Changes to a minibinder against a MerR family transcriptional regulator

The target is a MerR family transcriptional regulator from Bacillota.

Target sequence: MYTIKKVAEMTGISGHTLRFYDKEGLFPYVARDQNNVRVFSDEDLEWVRTVKCLRDTGMPLAEAKEYVQLCLQGDATIPRRYEMLRKQLQKAEQHLVEIQDRMNTLKMKTEYYKGVLEGKRQDLWNPVHFTRADRKPQRKEKDPSSMPA

Starting binder sequence: MDKEEAIRIALFLYKEFKEERISFEEFEEDIKELIEEENIEELKELFEKLLKKAEEEYEKRKKQ

Backbone model:
């Protein structure tokens, strides 16, 4: 059994956000002890991690609440809950593609400037030089940049 | 955390303070932590105003 402070440490969700999520109905089985202090079971902790995943991948609070309410209704809602998770997975996959594209751009620029530092090429794509480019014709090298705009 | 959620959490915390379910010190700590989590400077100013309002309410209670 875990306190809210321990759950916050384990999940990276602040205590005030955990209390807010509980108030909003996202943790329907979290109990309280005889001192009225919240007590999370191992199952509650796994549920907190599920809610965190949905929220961190961009699911709106209202949809997360709907998902929880469908869970409480039992097996009849499994097709709807599957569809909600499938859509959320698609959103997460699209974000991954977007980040990978950004990483690829950075990788290309890093390799380009590594070559500049090693003296293998000149910095042809720095906008600071564009107004001076036609004044240095010897900088027209055979190694054109393939970096996107 | 998006801006709307941060505002909802701040209002939830203020209500908890007003209804005496958390102390002013707990409210102050929670709001300061929330400020550290948000990415928009305009929310920081709003939350600092909320802290000032809560402090005024706390001082008023002490005089009664």
């Amino acid at each position: 059994m875990y306190t809210i402070k321990k759950v916050a440490e384990m999940t990276g969700i602040s205590g005030h956000t955990l209390r807010f999520y509980d108030k909003e109905g996202l943790f329907p089985y979290v109990a309280r002890d005889q001192n009225n202090v919240r007590v999370f079971s191992d199952e509650d902790l796994e549920w907190v991690r599920t809610v965190k995943c949905l929220r961190d991948t961009g699911m709106p609070l209202a949809e997360a609440k709907e998902y929880v309410q469908l869970c409480l209704q039992g097996d009849a809602t499994i097709p709807r809950r599957y569809e909600m998770l499938r859509k959320q997975l698609q959103k997460a996959e699209q974000h991954l593609v977007e980040i990978q594209d950004r990483m690829n751009t950075l990788k290309m620029k890093t390799e380009y400037y590594k070559g500049v530092l090693e003296g293998k090429r000149q910095d042809l794509w720095n906008p600071v030089h564009f107004t001076r480019a036609d004044r240095k014709p010897q900088r027209k090298e055979k190694d054109p940049s393939s970096m996107p705009a | 955390m998006d801006k709307e959620e941060a505002i909802r959490i701040a209002l939830f915390l203020y209500k908890e303070f007003k209804e005496e379910r958390i102390s002013f010190e707990e409210f102050e700590e929670d709001i300061k932590e929330l400020i550290e989590e948000e990415n928009i400077e305009e929310l920081k100013e709003l939350f600092e105003k909320l802290l000032k309002k809560a402090e005024e309410e706390y001082e008023k209670r002490k005089k009664q």

All structures and shifts in binding described here come from computer modelling of the interface, not from measurement.

1. Would changing the binder's glutamate 26 to threonine make it bind better or worse than the starting design, the first baseline? Result: Neither; predicted binding is about the same. Position 26 lies in helix 2, and neither side chain keeps contact with the target, which probably explains why losing the charge matters little. The baseline stays.

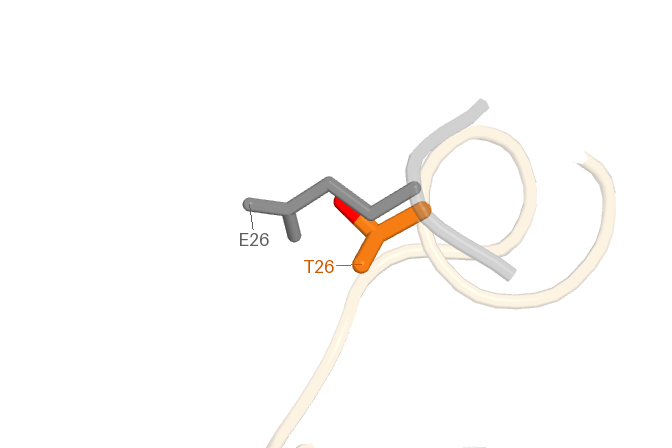
Glutamate 26 to threonine, with the old side chain gray and the new one orange; target residues, blue in close-ups, are too distant to appear here. Only one of the repeated predictions is pictured each time, with dashes for its possible hydrogen bonds; the text goes by what most predictions agree on, which may be fewer bonds.

2. How does binding shift, if at all, with tyrosine 14 to leucine and glutamate 38 to asparagine in the binder? Result: It shifts upward in the prediction, and both changes enter the baseline. Neither position 14 in helix 1 nor position 38 in helix 2 steadily touches the target, before or after. The contacts do not explain the gain, and neither change can be credited alone.

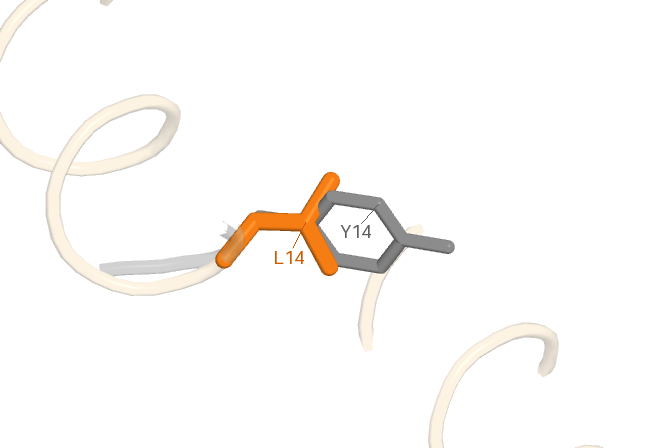
Tyrosine 14 to leucine, with no target residue near enough to draw.

3. Does changing the binder's isoleucine 9 to leucine weaken or strengthen binding? Result: It greatly weakens predicted binding and is dropped. Ile9, in helix 1, rests against the target's Thr17 and Phe20, whereas the variant cannot be placed reliably on the target. Leucine is the same size but branches farther from the backbone, so shape appears to matter here.

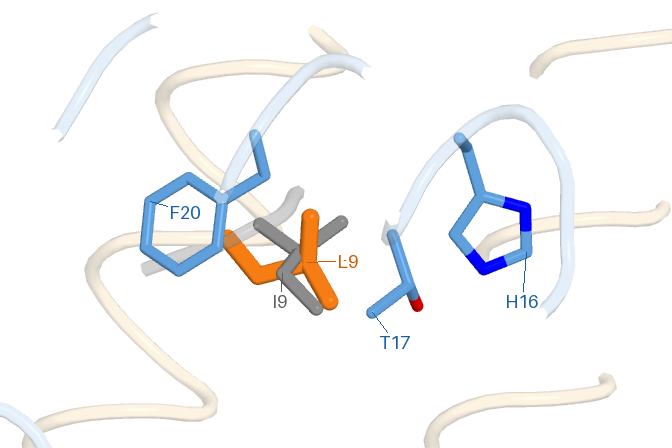
Isoleucine 9 to leucine, beside target His16, Thr17 and Phe20.

4. Would a binder with leucine 13 to valine and glutamate 19 to aspartate bind better or worse than the baseline? Result: Far better, as modelled, and both helix 1 changes are kept. Leu13 lies against target His16, while the smaller Val13 only grazes target His16 and Arg19. Binder position 19 has no lasting contact in either form. Elsewhere, binder Glu16 settles against target Arg19, and binder Arg8 gains a salt bridge to target Glu24, though it also nears the target's positively charged Lys65. A smaller residue 13 may let the helix seat better, but the two changes are not tested separately.

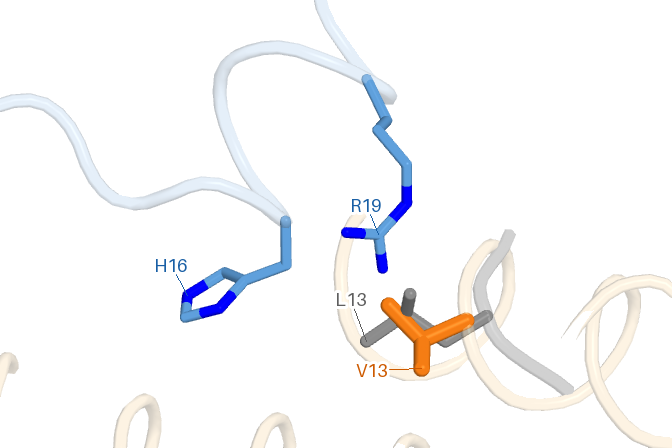
Leucine 13 to valine, beside target His16 and Arg19.

5. How does binding shift, if at all, when isoleucine 9 to leucine is made in this new baseline? Result: Predicted binding shifts sharply downward, so Ile9 stays. Ile9 touches target His16, Thr17 and Phe20, and Leu9 loses Thr17. Binder Leu34 now meets target His16, but the hydrogen bonds from binder Glu5 to target Tyr21 and from binder Glu37 to target Ser14 disappear. The altered branching seems to disturb the fit of both helices.

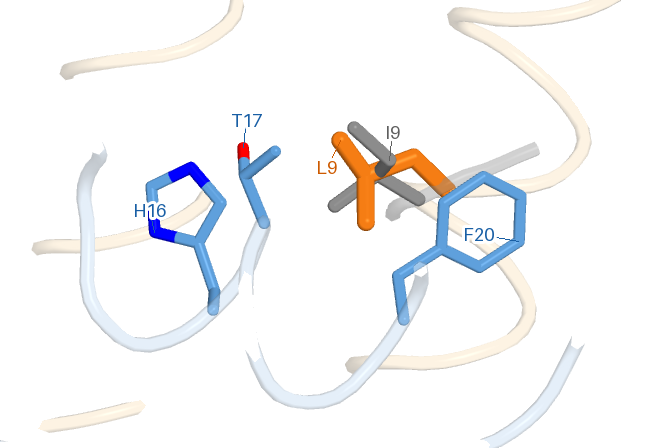
Isoleucine 9 to leucine, with target His16, Thr17 and Phe20 drawn.

6. Do glutamate 16 to tyrosine and aspartate 30 to histidine in the binder weaken or strengthen binding? Result: They weaken computed binding severely and are discarded. Glu16 in helix 1 and Asp30 in helix 2 both form salt bridges with target Arg19, and Asp30 also leans on target His16. The variant has no dependable bound arrangement. Removing the negative charge around that arginine is a plausible cause, though each change's share is unknown.

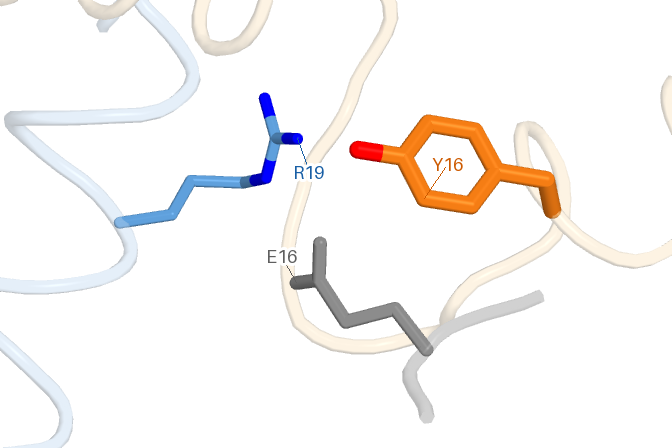
Glutamate 16 to tyrosine near target Arg19, with the variant laid onto the baseline's pose.

7. Would the binder's glutamate 37 to arginine variant bind better or worse than the baseline? Result: Worse, by prediction, and Glu37 is retained. From helix 2, Glu37 hydrogen-bonds to target Ser14 and His16. Arg37 instead bonds to the backbone of target Gly12 and rests on Ser14, while binder Leu34 gains contact with target His16. The long, positive side chain apparently cannot replace a carboxylate that accepts hydrogen bonds.

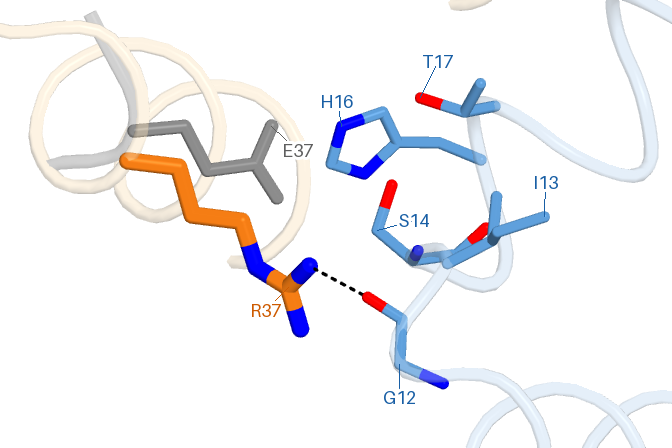
Glutamate 37 to arginine, among target Gly12, Ile13, Ser14, His16 and Thr17.

8. What shift in binding, if any, follows phenylalanine 12 to valine and aspartate 30 to leucine in the binder? Result: A large downward shift is predicted, and the baseline stands. Val12, in helix 1, touches target Arg19, Phe20 and Lys23 as Phe12 does, but has less surface to offer. Leu30 lies against target Gly15, His16 and Arg19 without aspartate's salt bridge. Binder Glu5 and Glu33 lose their hydrogen bonds to target Tyr21 and His16, respectively. New contacts form (binder Glu5 with target Phe20, binder Val13 with target His16, and a salt bridge from binder Glu16 to target Arg38), but they evidently do not compensate.

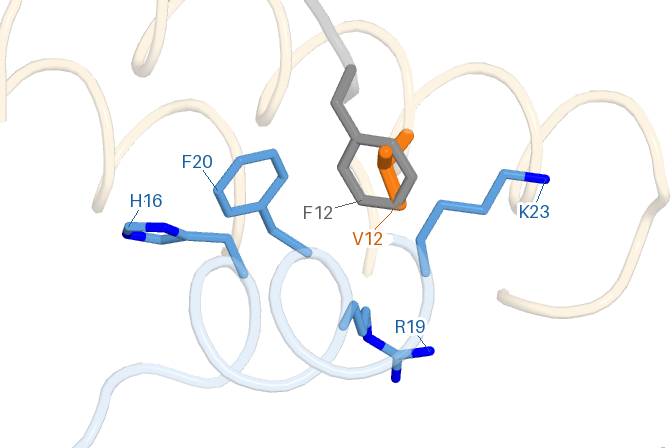
Phenylalanine 12 to valine, beside target His16, Arg19, Phe20 and Lys23.

9. Does changing the binder's glutamate 16 to aspartate weaken or strengthen binding? Result: It greatly weakens modelled binding and is not kept. Glu16 lies along target Arg19 and forms a salt bridge with it, while Asp16 scarcely reaches it. The charge is the same and the side chain is one carbon shorter, which suggests that this position needs reach.

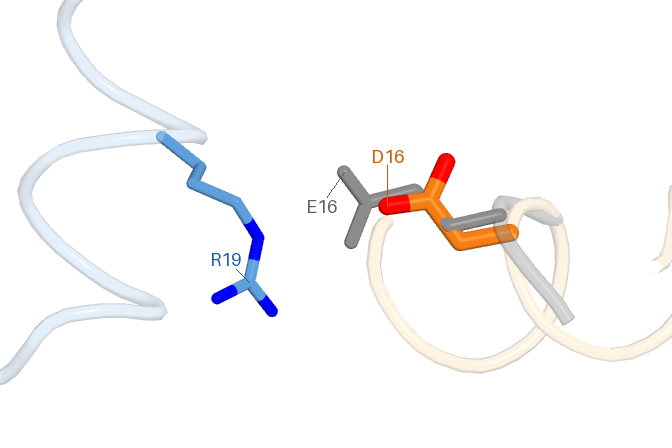
Glutamate 16 to aspartate, beside target Arg19.

10. Would a binder with aspartate 30 to lysine and glutamate 33 to aspartate bind better or worse than the baseline? Result: Far worse in the prediction, so neither helix 2 change is kept. In the baseline both residues touch target His16, with Glu33 hydrogen-bonding to it and Asp30 pairing with target Arg19. The variant's placement is uncertain. Lysine may repel the arginine, and aspartate may fall short of the histidine.

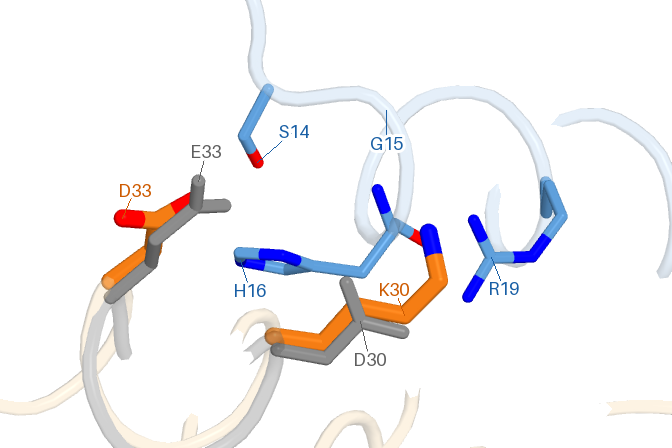
Glutamate 33 to aspartate and aspartate 30 to lysine, overlaid on the baseline's pose near target Ser14, Gly15, His16 and Arg19.

11. How does binding shift, if at all, with leucine 34 to proline in the binder? Result: Expected binding shifts steeply downward, and Leu34 stays. Leu34 only brushes target His16, yet the variant yields no trustworthy complex. Proline lacks the backbone hydrogen that a helix uses for bonding, so it probably distorts helix 2 near the binder's Glu33 and Glu37.

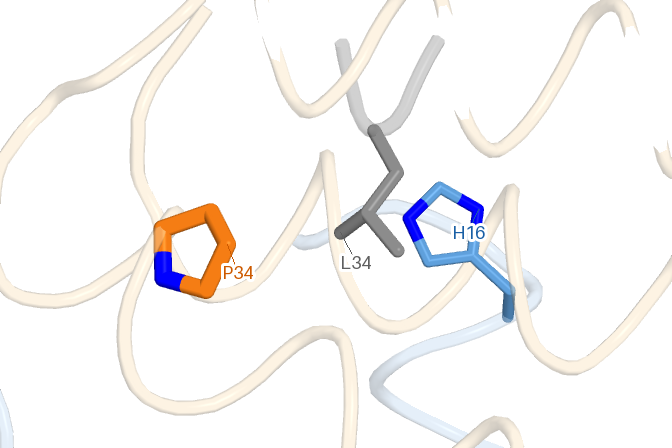
Leucine 34 to proline, overlaid on the baseline's pose near target His16.

12. Does changing the binder's glutamate 5 to tyrosine weaken or strengthen binding? Result: It weakens predicted binding by a wide margin and is dropped. Glu5, early in helix 1, hydrogen-bonds to target Tyr21 and forms a salt bridge with target Arg55. With Tyr5, the binder finds no convincing position. A bulky, neutral ring cannot make that salt bridge, which may account for the loss.

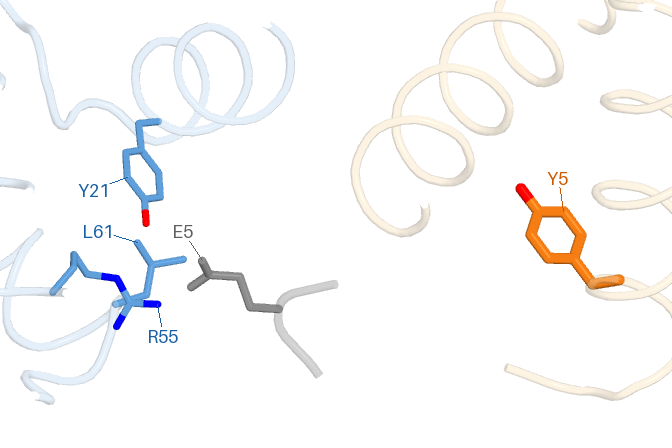
Glutamate 5 to tyrosine, overlaid on the baseline's pose near target Tyr21, Arg55 and Leu61.

13. Would a binder with glutamate 16 to methionine and glutamate 37 to threonine bind better or worse than the baseline? Result: Far worse, as computed, and the baseline holds. The variant cannot be positioned with confidence. Methionine lacks the charge that pairs with target Arg19, and threonine is probably too short to bond with target Ser14 and His16. This round cannot separate the two effects.

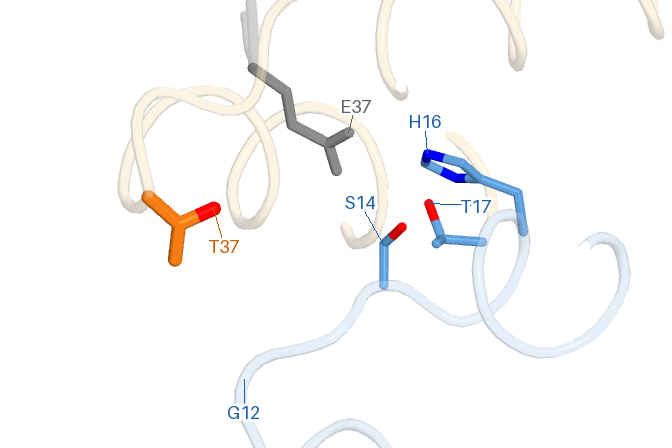
Glutamate 37 to threonine, overlaid on the baseline's pose near target Gly12, Ser14, His16 and Thr17.

14. What shift in binding, if any, follows glutamate 5 to aspartate and aspartate 30 to glutamate in the binder? Result: The predicted shift is far downward, and both are discarded. The charges are preserved, yet no reliable complex emerges. Asp5 may not reach target Tyr21 and Arg55, or Glu30 may be too long to fit beside target His16 and Arg19. Length seems to matter at one position at least.

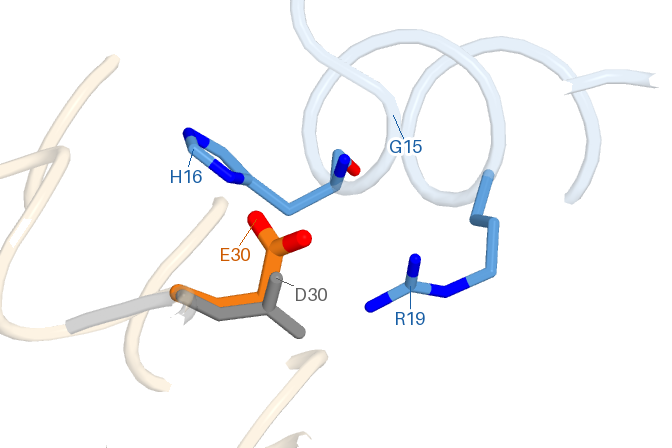
Aspartate 30 to glutamate, overlaid on the baseline's pose near target Gly15, His16 and Arg19.

15. Do phenylalanine 12 to leucine and glutamate 16 to glutamine in the binder weaken or strengthen binding? Result: They weaken modelled binding heavily, and neither is kept. How the variant sits on the target is unresolved. Leucine lacks the broad ring that covers target Arg19, Phe20 and Lys23, while glutamine has glutamate's length but no charge for Arg19. Either loss could be responsible.

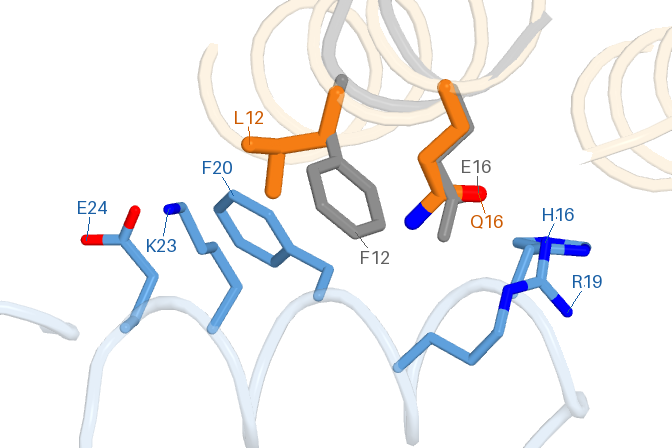
Phenylalanine 12 to leucine and glutamate 16 to glutamine, overlaid on the baseline's pose near target His16, Arg19, Phe20, Lys23 and Glu24.

16. Would the binder's arginine 8 to leucine variant bind better or worse than the baseline? Result: Far worse, by prediction, so Arg8 remains. This helix 1 residue lies on target Phe20 and pairs with target Glu24, and the variant has no clear bound position. Leucine removes the like charge near target Lys65, but losing arginine's reach and salt bridge appears to cost much more.

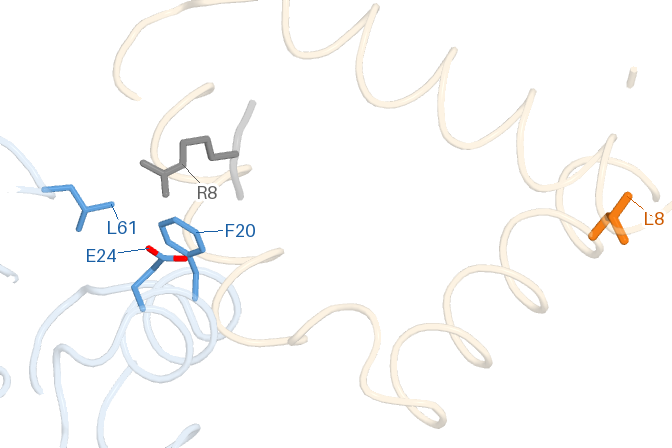
Arginine 8 to leucine, overlaid on the baseline's pose near target Phe20, Glu24 and Leu61.

17. How does binding shift, if at all, with methionine 1 to isoleucine and leucine 34 to valine in the binder? Result: Computed binding shifts strongly downward, and both are dropped. Met1, in the opening loop, grazes target Thr17, while Ile1 keeps no contact. Val34 sits against target His16, which Leu34 only skims. These small differences do not explain the loss, though valine's low preference for helices might contribute.

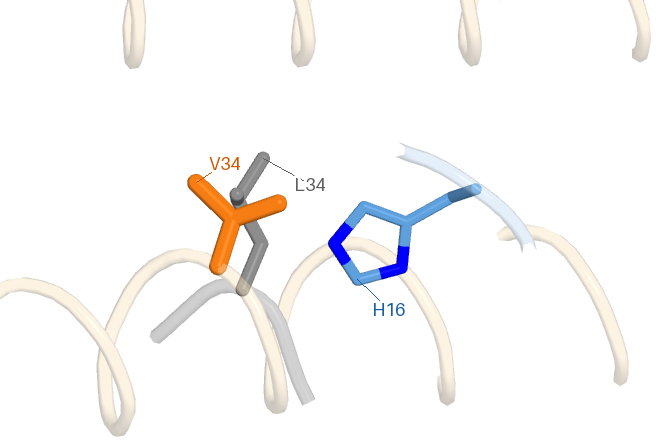
Leucine 34 to valine, beside target His16.

18. Does the binder's glutamate 16 to methionine change, on its own, weaken or strengthen binding? Result: It greatly weakens predicted binding, and Glu16 stays. Methionine is long and flexible but cannot form the salt bridge to target Arg19, and the variant cannot be reliably placed. This change is thus enough for a large loss without round 13's threonine. Taken with round 9, it suggests that both charge and length are needed.

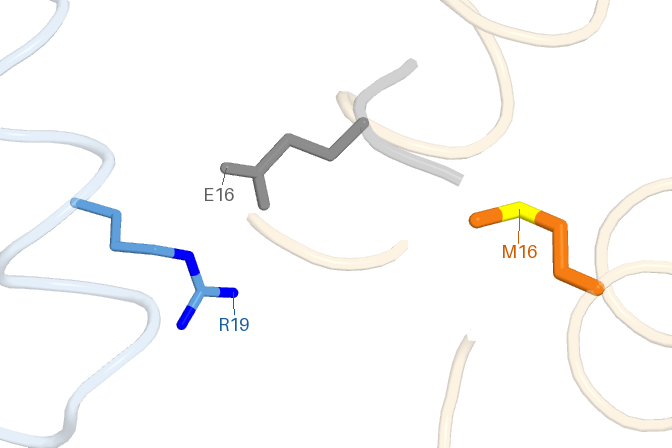
Glutamate 16 to methionine, overlaid on the baseline's pose near target Arg19.

19. Would the binder's isoleucine 40 to aspartate variant bind better or worse than the baseline? Result: Better, as modelled, and it becomes the baseline. Position 40 lies in a loop, with no sustained target contact before or after. Binder Leu34 now rests on target His16, but it also does so in the poorer variants of rounds 5 and 7, so the contacts give no clear explanation.

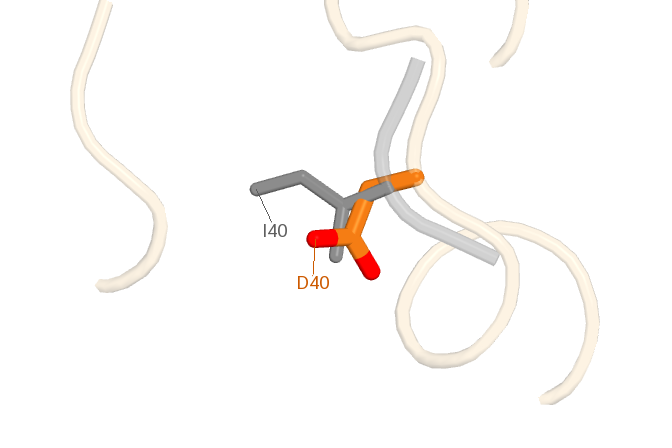
Isoleucine 40 to aspartate, with no target residue near enough to draw.

The best design is that of round 19, which is predicted to bind far better than the start and has a confidently modelled interface. It carries leucine 13 to valine, tyrosine 14 to leucine, glutamate 19 to aspartate, glutamate 38 to asparagine and isoleucine 40 to aspartate.

Final binder sequence: MDKEEAIRIALFVLKEFKDERISFEEFEEDIKELIEENNDEELKELFEKLLKKAEEEYEKRKKQ

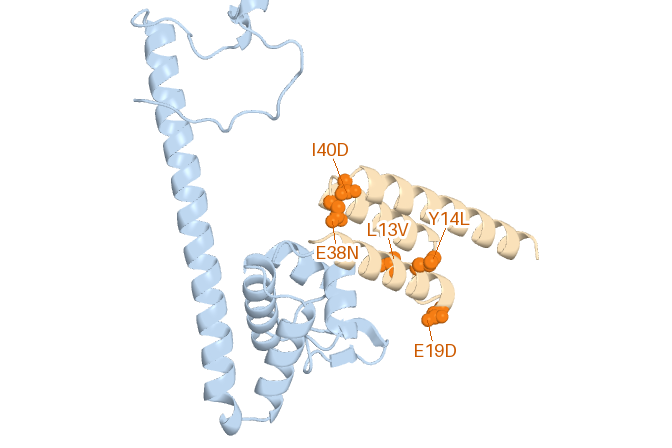
The whole final complex, with the target pale blue, the binder pale orange and the side chains that differ from the start as orange spheres.

Against this target, the predictions favor a hydrophobic centre surrounded by well-matched charges. On the binder's helix 1, the centre is the beta-branched Ile9, against target His16, Thr17 and Phe20, and the aromatic Phe12, against target Arg19, Phe20 and Lys23. Around them, the binder does best with Glu5 for target Tyr21 and Arg55, Arg8 for target Phe20 and Glu24, and the long, acidic Glu16 for target Arg19. On helix 2, binder Asp30 also pairs with target Arg19, binder Glu33 and Leu34 meet target His16, and binder Glu37 hydrogen-bonds to target Ser14 and His16. The case for binder Phe12, Asp30 and Glu33 is less direct, since each is changed only alongside another residue.

The predictions disfavor removing or reversing these charges, shortening binder Glu16, moving the branch of Ile9 and putting proline into helix 2 at position 34. Even conservative swaps can be costly within the interface, and the predicted gains all come from changes at its edge or away from it.